The target was a DUF4440 domain-containing protein from Bacilli: MKPENRESGQFIEVLHPDFKEFGMSGKVYDRSDFECIELHVAEYEISDFQVEHLAEDCRLCTYTLIDHTRHIKTNRTSIWKMHEGDWKLLFHQGTVKQDPY

The starting binder was an antibody Fv: VH: QVQLVESGGGVVRPGRSLRLSCAASGFTLRYHEMNWVRQAPGKGLEWVAYINNGGSNKYYRDSVKGRFTISRDDSKNTLYLQMNSLRTEDTAVYYCARISFVELLAGLFYGVMDVWGLGTTVTVSS VL: DIVMTQSPLSLSVTPGEPASISCRSSQSLKDEKHFGLLDWYLQKPGHSPQLLIYLISNRYSGVPDRFSGSGSGTEYTLKISRVEAEDVGVYYCMQGAQLPPTFGQGTKLEIK

Modelled complex:
């Protein structure tokens, strides 16, 4: 764990205290797993982005993410919820698409 | 190798037009959002314009809004900047820059200008 | 517009010695739950700019580990632990937190 990674991890403030992510491998992550992360620049493309209003304080976002560097295509789901006056990311999941890339 | 090459610069009088081209090679332009950034002689860097994938979103610095138009032709792997009503203060080297992304966390992305073109010089003088 | 102010505007460094460049923003780059969105670029003499550091402290691919970045709020620093001849050029900070993105005025690094 590097000091630089802890400082750049300031973006964990976007995460809801109860944040949970189901990774592509099936591993479950929570907020503490993002305190130190390694960042990489890649050729990402987002398509089919949609927002659904589930409630006044809750949004569902769905989209397809294409990683042109690693040649991985995923369907992504995010749930955002209002928490203490700010929108926070409550849940995220990515599923590898079976289609050839 | 990944490369961006600008062309179309030149010397023109105020009020005239120029069209800059930015040819991409070694990567697929369609995967990237793009910026134009300029640098006046002996001065620092100044952002000029932005275009997203597909070209549906464009933004301009205030001083060029209404005079400059950014566009792209992904089938030709080329970015453009149409510059109308040129002024002496538009004199600069113009760079195109590709934007690539970092996934900060689940679904949150940050864009960086990871590859810059060689630059093309525009001189506007009477 | 957010104004980015660099200091010093010029520095001359003996090879092998450290260098430090600061960048101050006219308002916090973390306001309104935004991340500290600050990048560093190097423009070597006769060349176009190249990305060095993104998101305050992350080195771009191929950038030597003698370069490091830090800071928060309104104050940011780029450090070079041991300056080499190839580090000569003009260093720019850039904020991407608000439109329009804006650059500092640049810091010229020279070798003594």
């Amino acid at each position: 764990m590097k000091p630089e990674n802890r400082e750049s991890g300031q973006f964990i403030e976007v995460l809801h205290p109860d944040f949970k992510e189901f990774g592509m491998s099936g591993k479950v992550y929570d907020r503490s797993d993002f305190e130190c992360i390694e960042l990489h620049v890649a050729e990402y493309e987002i398509s089919d982005f949609q927002v659904e209003h589930l409630a006044e304080d809750c949004r569902l976002c769905t989209y397809t993410l294409i990683d042109h560097t690693r040649h991985i295509k995923t369907n992504r789901t995010s749930i955002w919820k209002m928490h203490e006056g700010d929108w926070k990311l409550l849940f995220h999941q990515g599923t590898v698409k079976q289609d050839p890339y | 190798q990944v490369q961006l090459v600008e062309s179309g610069g030149g010397v023109v009088r105020p009020g005239r037009s120029l069209r800059l081209s930015c040819a991409a090679s070694g990567f697929t332009l369609r995967y990237h959002e793009m910026n134009w950034v300029r640098q006046a002689p002996g001065k620092g860097l100044e952002w000029v314009a932005y275009i997203n994938n597909g070209g549906s979103n464009k933004y301009y610095r205030d001083s060029v809004k209404g005079r400059f138009t950014i566009s792209r032709d992904d089938s030709k792997n080329t970015l453009y900047l149409q510059m109308n009503s040129l002024r002496t203060e538009d004199t600069a080297v113009y760079y195109c820059a590709r934007i690539s992304f970092v996934e900060l966390l689940a679904g949150l992305f940050y864009g960086v200008m990871d590859v810059w073109g060689l630059g093309t010089t525009v001189t506007v003088s009477s | 517009d957010i104004v980015m102010t660099q200091s010093p505007l010029s520095l001359s460094v003996t090879p092998g010695e450290p260098a430090s460049i600061s960048c101050r923003s006219s308002q916090s780059l973390k306001d309104e739950k935004h991340f500290g969105l600050l990048d560093w670029y190097l423009q070597k003499p006769g060349h176009s700019p190249q990305l060095l550091i993104y998101l305050i402290s992350n080195r771009y691919s191929g950038v030597p580990d003698r370069f490091s970045g830090s800071g928060s709020g309104t104050e940011y620093t780029l450090k070079i632990s041991r300056v080499e001849a190839e580090d000569v050029g003009v260093y720019y900070c850039m904020q991407g937190a608000q439109l329009p993105p804006t650059f500092g005025q640049g810091t010229k690094l020279e070798i003594k």

Binder residues carry H: or L: for the heavy or light chain, target residues have no prefix, and numbering is sequential along each chain. The site combined a hydrophobic surface around Phe11, Leu15 and Phe34 with a loop and strand running from Leu39 to Ile46. CDR-H3 lay across both, CDR-H1 met Glu43, Glu45 and His68, and the light chain touched Phe11, Leu39 and Val41. All structures were modeled, so every effect on binding is a prediction, not a measurement.

The first candidate carried H:Arg30→Ser in CDR-H1, where the arginine had formed a salt bridge with Glu45. Computed binding went up, and this became the parent sequence, the base for further mutations. Serine only grazed Glu45, but the binder shifted and H:Asn53 settled against that glutamate. Salt bridges cost desolvation and side-chain freedom, so this one may have been worth less than the new fit.

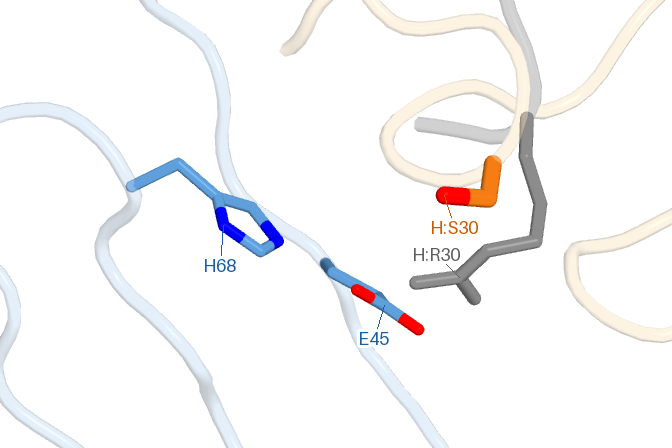
H:Arg30→Ser near Glu45 and His68, with the old side chain gray, the new one orange and target residues blue. Throughout, dashed lines are the polar contacts of just the one model drawn; the text counts only contacts that most of the models share.

H:Leu104→Phe enlarged a CDR-H3 residue that rested on Phe11 and Leu39. Computed binding went down sharply, and the leucine stayed. No reliable bound arrangement emerged, so there were no contacts to explain the loss.

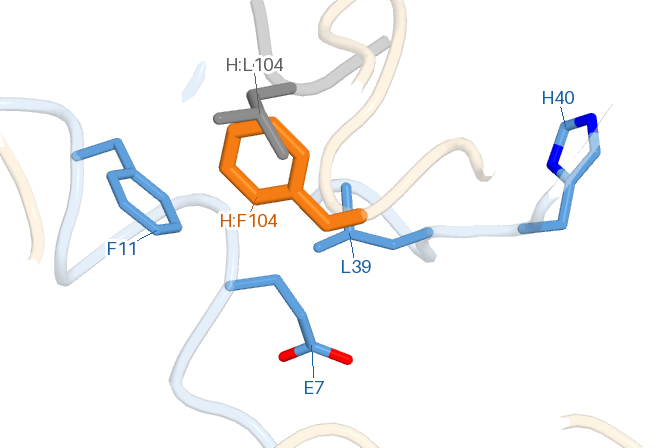
H:Leu104→Phe laid onto the parent's pose, near Phe11, Leu39 and His40.

The next candidate paired H:Val102→Tyr with H:Ala106→Gln. The valine had lain along Leu39, His40 and Val41, and the alanine against His92. Computed binding fell steeply, and neither mutation was kept. The binder could not be placed with confidence. Either larger side chain might have crowded the interface.

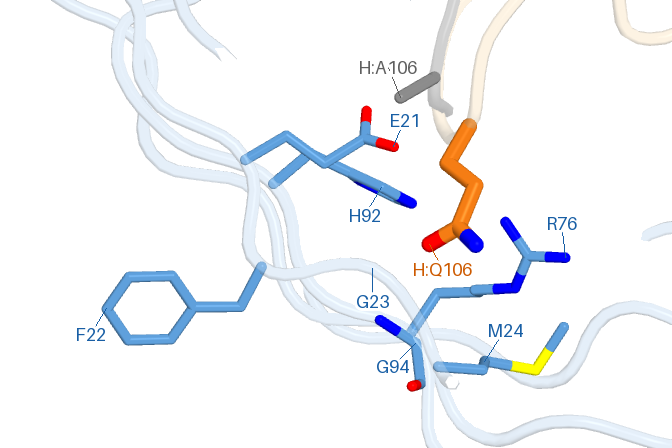
H:Ala106→Gln with Glu21, Arg76 and His92.

H:Ala106→Gly and H:Gly107→Ala together moved a methyl group one position along CDR-H3. In the parent sequence, the alanine touched His92 and the glycine backbone hydrogen-bonded to Tyr63. The swap sent computed binding far down and was discarded. The pose was uncertain, though moving a glycine could have changed the shapes the loop preferred.

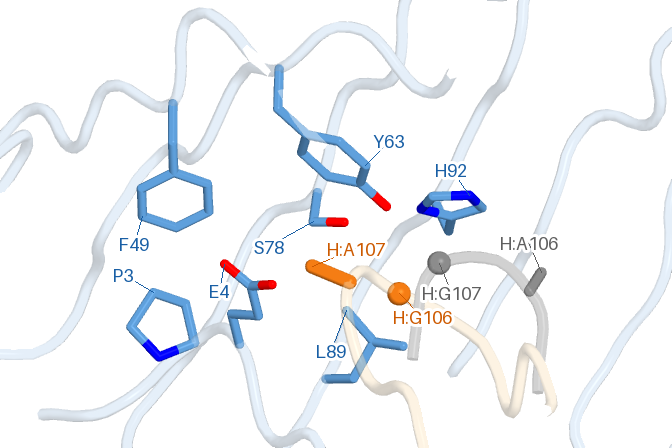
H:Ala106→Gly and H:Gly107→Ala with Tyr63, Leu89 and His92.

H:Leu108→Met replaced a branched side chain that contacted Val14. Computed binding was essentially unchanged, and leucine remained. Methionine held Val14 and also reached Trp80, but the cost of ordering a more flexible chain may have offset that gain.

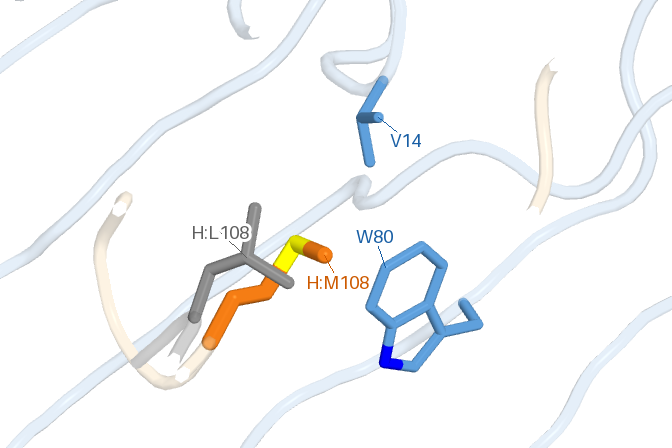
H:Leu108→Met beside Val14 and Trp80.

Another candidate combined H:Tyr31→His, at a residue lying against His68, with H:Ala106→Pro, at the contact with His92. Computed binding went up, and both mutations entered the parent sequence. The histidine stayed against His68 and added a hydrogen bond to it, while the proline touched Glu21 and Phe34 as well as His92. Nearby, H:Leu105 gained Val14 and H:Glu103 lost Tyr44. Proline may have filled space while stiffening the loop, but its contribution could not be separated from the histidine's.

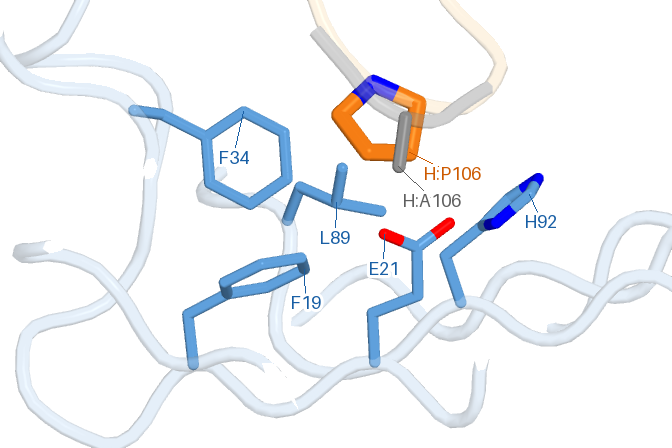
H:Ala106→Pro among Phe19, Glu21, Phe34 and His92.

H:Phe101→Glu changed a residue that leaned on Tyr44 and shared a backbone-to-backbone hydrogen bond with Ala42. A large drop in computed binding followed, so phenylalanine was retained. The model gave no dependable pose. Glutamate could in principle make the same backbone bond, which suggested that the trouble lay in losing the ring or in adding negative charge near the acidic Glu43 and Glu45.

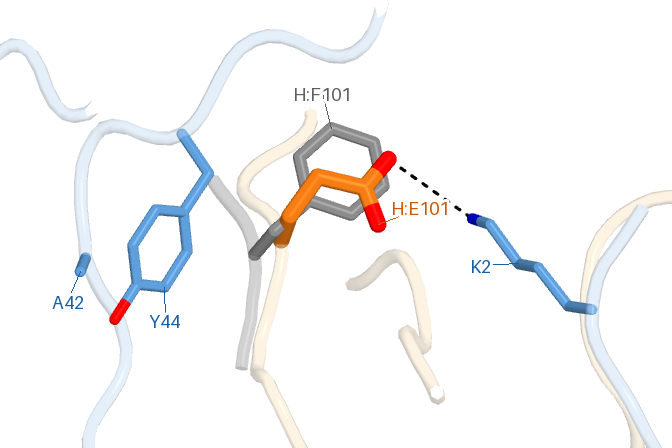
H:Phe101→Glu with Ala42 and Tyr44.

H:Phe109→Ile altered the residue nestled among Tyr44, Ile46, Tyr63 and Leu65. Computed binding went down, and the parent sequence stood. Isoleucine kept Ile46 and Leu65 but reached neither tyrosine. The binder also shifted, losing the H:Arg98 salt bridge to Glu43 and the contacts of H:Val102 with Val41 and H:Leu105 with Val14. The shorter side chain apparently could not span this partly aromatic patch.

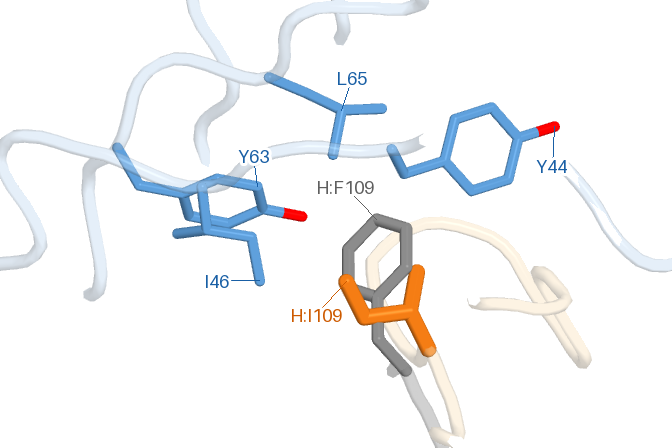
H:Phe109→Ile among Tyr44, Ile46, Tyr63 and Leu65.

H:Gly107→Tyr was tried alongside L:Tyr54→Thr. The glycine by then only brushed Tyr63 and His92, whereas the framework tyrosine covered Leu39 and Val41 and hydrogen-bonded to the Leu39 backbone. Computed binding went down a long way, and both were dropped. H:Tyr107 made a backbone hydrogen bond to Tyr63, but L:Thr54 scarcely reached Leu39. In the shifted pose H:Glu103 regained Tyr44, while H:Arg98 lost Glu43, H:Pro106 lost Glu21 and H:Val112 lost Val41. Either the loosened grip on the target loop or the added bulk in CDR-H3 could have been responsible.

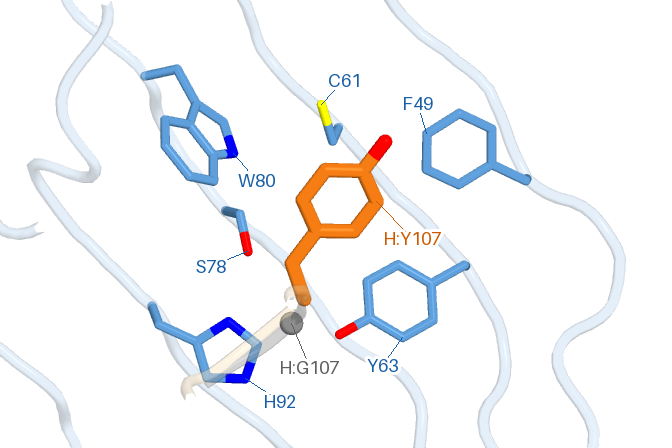
H:Gly107→Tyr with Tyr63, Trp80 and His92.

H:Gly107→Thr changed the same glycine, this time with L:His34→Leu at a CDR-L1 residue in faint contact with Glu13. Computed binding stayed about level, and neither was adopted. The binder took a different pose, with threonine against Glu21, Phe34 and His92, and leucine against Trp80 and Trp87. The new packing seemed to trade one arrangement for another of similar value.

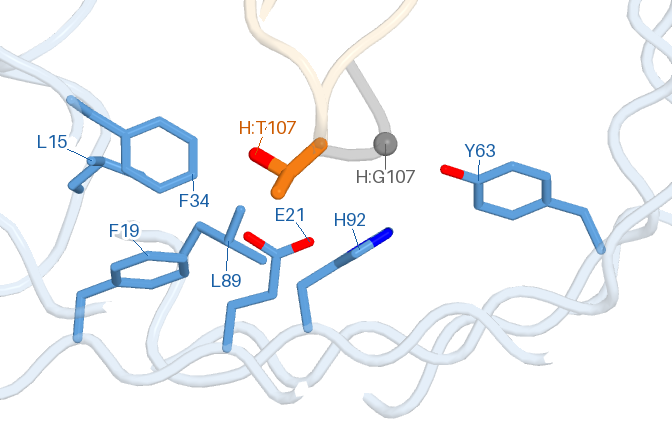
H:Gly107→Thr with Glu21, Phe34, Tyr63 and His92.

H:Leu104→Phe was then tried in the parent sequence that carried H:His31 and H:Pro106, where the leucine still rested on Phe11 and Leu39. Computed binding went up, and the mutation was carried forward. The ring kept both partners, and as the pose shifted H:Leu108 gained Trp80, while H:Val102 lost Val41 and H:Leu105 lost Val14. The same mutation had thus given opposite results in two backgrounds. Perhaps the proline shaped the loop to accommodate the ring, although the histidine had arrived with it and could also have mattered.

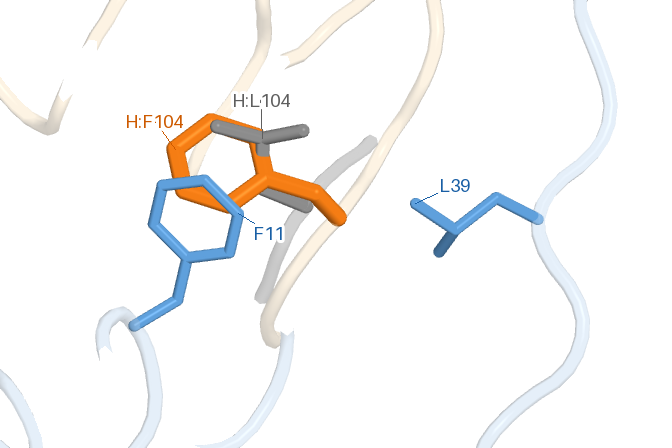
H:Leu104→Phe beside Phe11 and Leu39.

H:Phe109→Leu revisited the ring that contacted Tyr44, Ile46, Tyr63 and Leu65. This lowered computed binding, and phenylalanine stayed. Leucine held the other partners but lost Tyr63, and a backbone hydrogen bond from H:Gly107 to that tyrosine did not make up the difference. Both aliphatic replacements had missed Tyr63, suggesting that the ring's reach counted as well as its hydrophobicity.

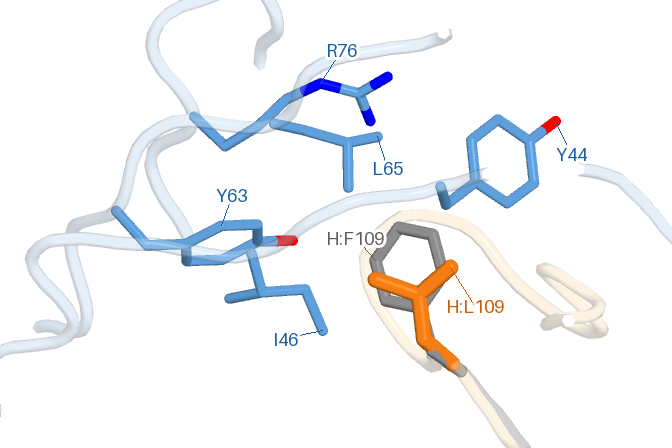
H:Phe109→Leu among Tyr44, Ile46, Tyr63 and Leu65.

In CDR-L1, L:Phe35→Trp enlarged a ring lying on Phe11 and Val14. Computed binding hardly moved, leaving the parent sequence as it was. Tryptophan only skimmed Phe11 and no longer met Val14, so close packing here probably contributed little.

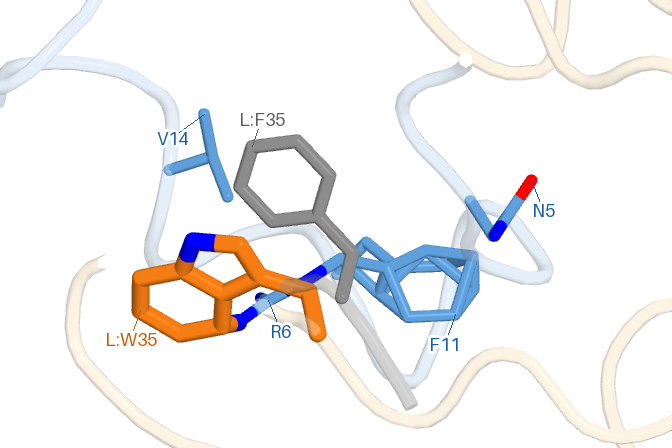
L:Phe35→Trp near Phe11 and Val14.

H:His32→Asn came paired with H:Pro106→Glu. The histidine had pressed against Glu43 and hydrogen-bonded to it, and the proline sat among Phe19, Glu21, Phe34 and His92. Computed binding went down heavily, and the pair was set aside. No trustworthy pose was found. A carboxylate in an aromatic pocket beside Glu21 was a plausible cause, but so was the loss of the histidine.

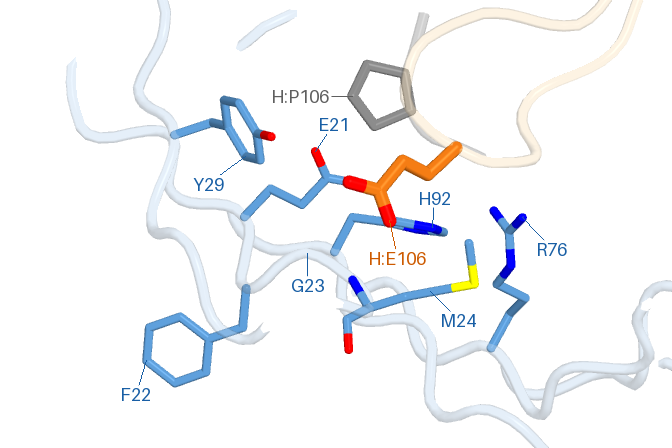
H:Pro106→Glu laid onto the parent's pose, near Glu21, Arg76 and His92.

H:Ser100→Gly removed a small CDR-H3 side chain at a position in only light contact with Val41 and Ala42. Computed binding dropped far below the parent's, and serine was kept. Glycine made no lasting contact, and the binder moved. H:Phe101 lost its backbone bond to Ala42, H:Val102 left Leu39, and H:His31 switched its hydrogen bond from His68 to Glu43. A new hydrogen bond from H:Asn53 to Glu45 and contact between H:Phe101 and Ile46 did not compensate. Serine had probably helped hold the loop in register.

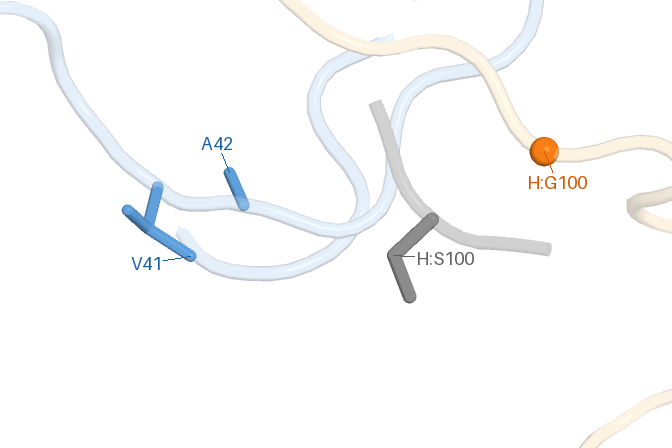
H:Ser100→Gly beside Val41 and Ala42.

The best design overall carried H:Arg30→Ser, H:Tyr31→His, H:Leu104→Phe and H:Ala106→Pro, and its computed binding was far above that of the start: VH: QVQLVESGGGVVRPGRSLRLSCAASGFTLSHHEMNWVRQAPGKGLEWVAYINNGGSNKYYRDSVKGRFTISRDDSKNTLYLQMNSLRTEDTAVYYCARISFVEFLPGLFYGVMDVWGLGTTVTVSS VL: DIVMTQSPLSLSVTPGEPASISCRSSQSLKDEKHFGLLDWYLQKPGHSPQLLIYLISNRYSGVPDRFSGSGSGTEYTLKISRVEAEDVGVYYCMQGAQLPPTFGQGTKLEIK

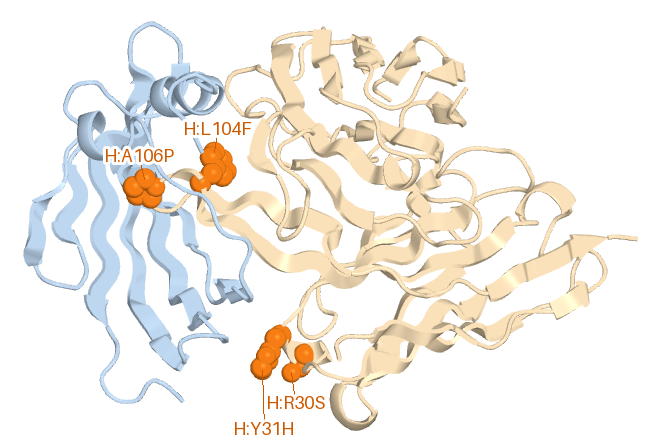
The final complex, with the target pale blue, the binder pale orange and side chains that differ from the start as orange spheres.

Against this target, the predictions favored a largely hydrophobic CDR-H3 with a well-defined shape. Aromatic rings suited H:101 against Tyr44 and H:109 across Tyr44, Ile46, Tyr63 and Leu65. A ring also suited H:104 against Phe11 and Leu39, but only once H:His31 and H:Pro106 were present. The favored designs kept a compact, nonpolar side chain at H:106 beside His92, although that position was never changed alone, and leucines at H:105 and H:108 extended the hydrophobic surface.

Around this core, the best model placed polar contacts: H:His31 with His68, H:His32 with Glu43, and salt bridges from H:Glu103 to Arg76 and L:Lys30 to Glu13. H:Phe101 and L:Tyr54 hydrogen-bonded to the backbone of the target loop, and serine was preferred to arginine at H:30. The predictions argued against glycine at H:100, an acid at H:101 and smaller aliphatic residues at H:109. With less certainty, because the mutations came in pairs, they also disfavored glycine or long polar side chains at H:106, tyrosine at H:102 or H:107, and giving up the ring of L:Tyr54.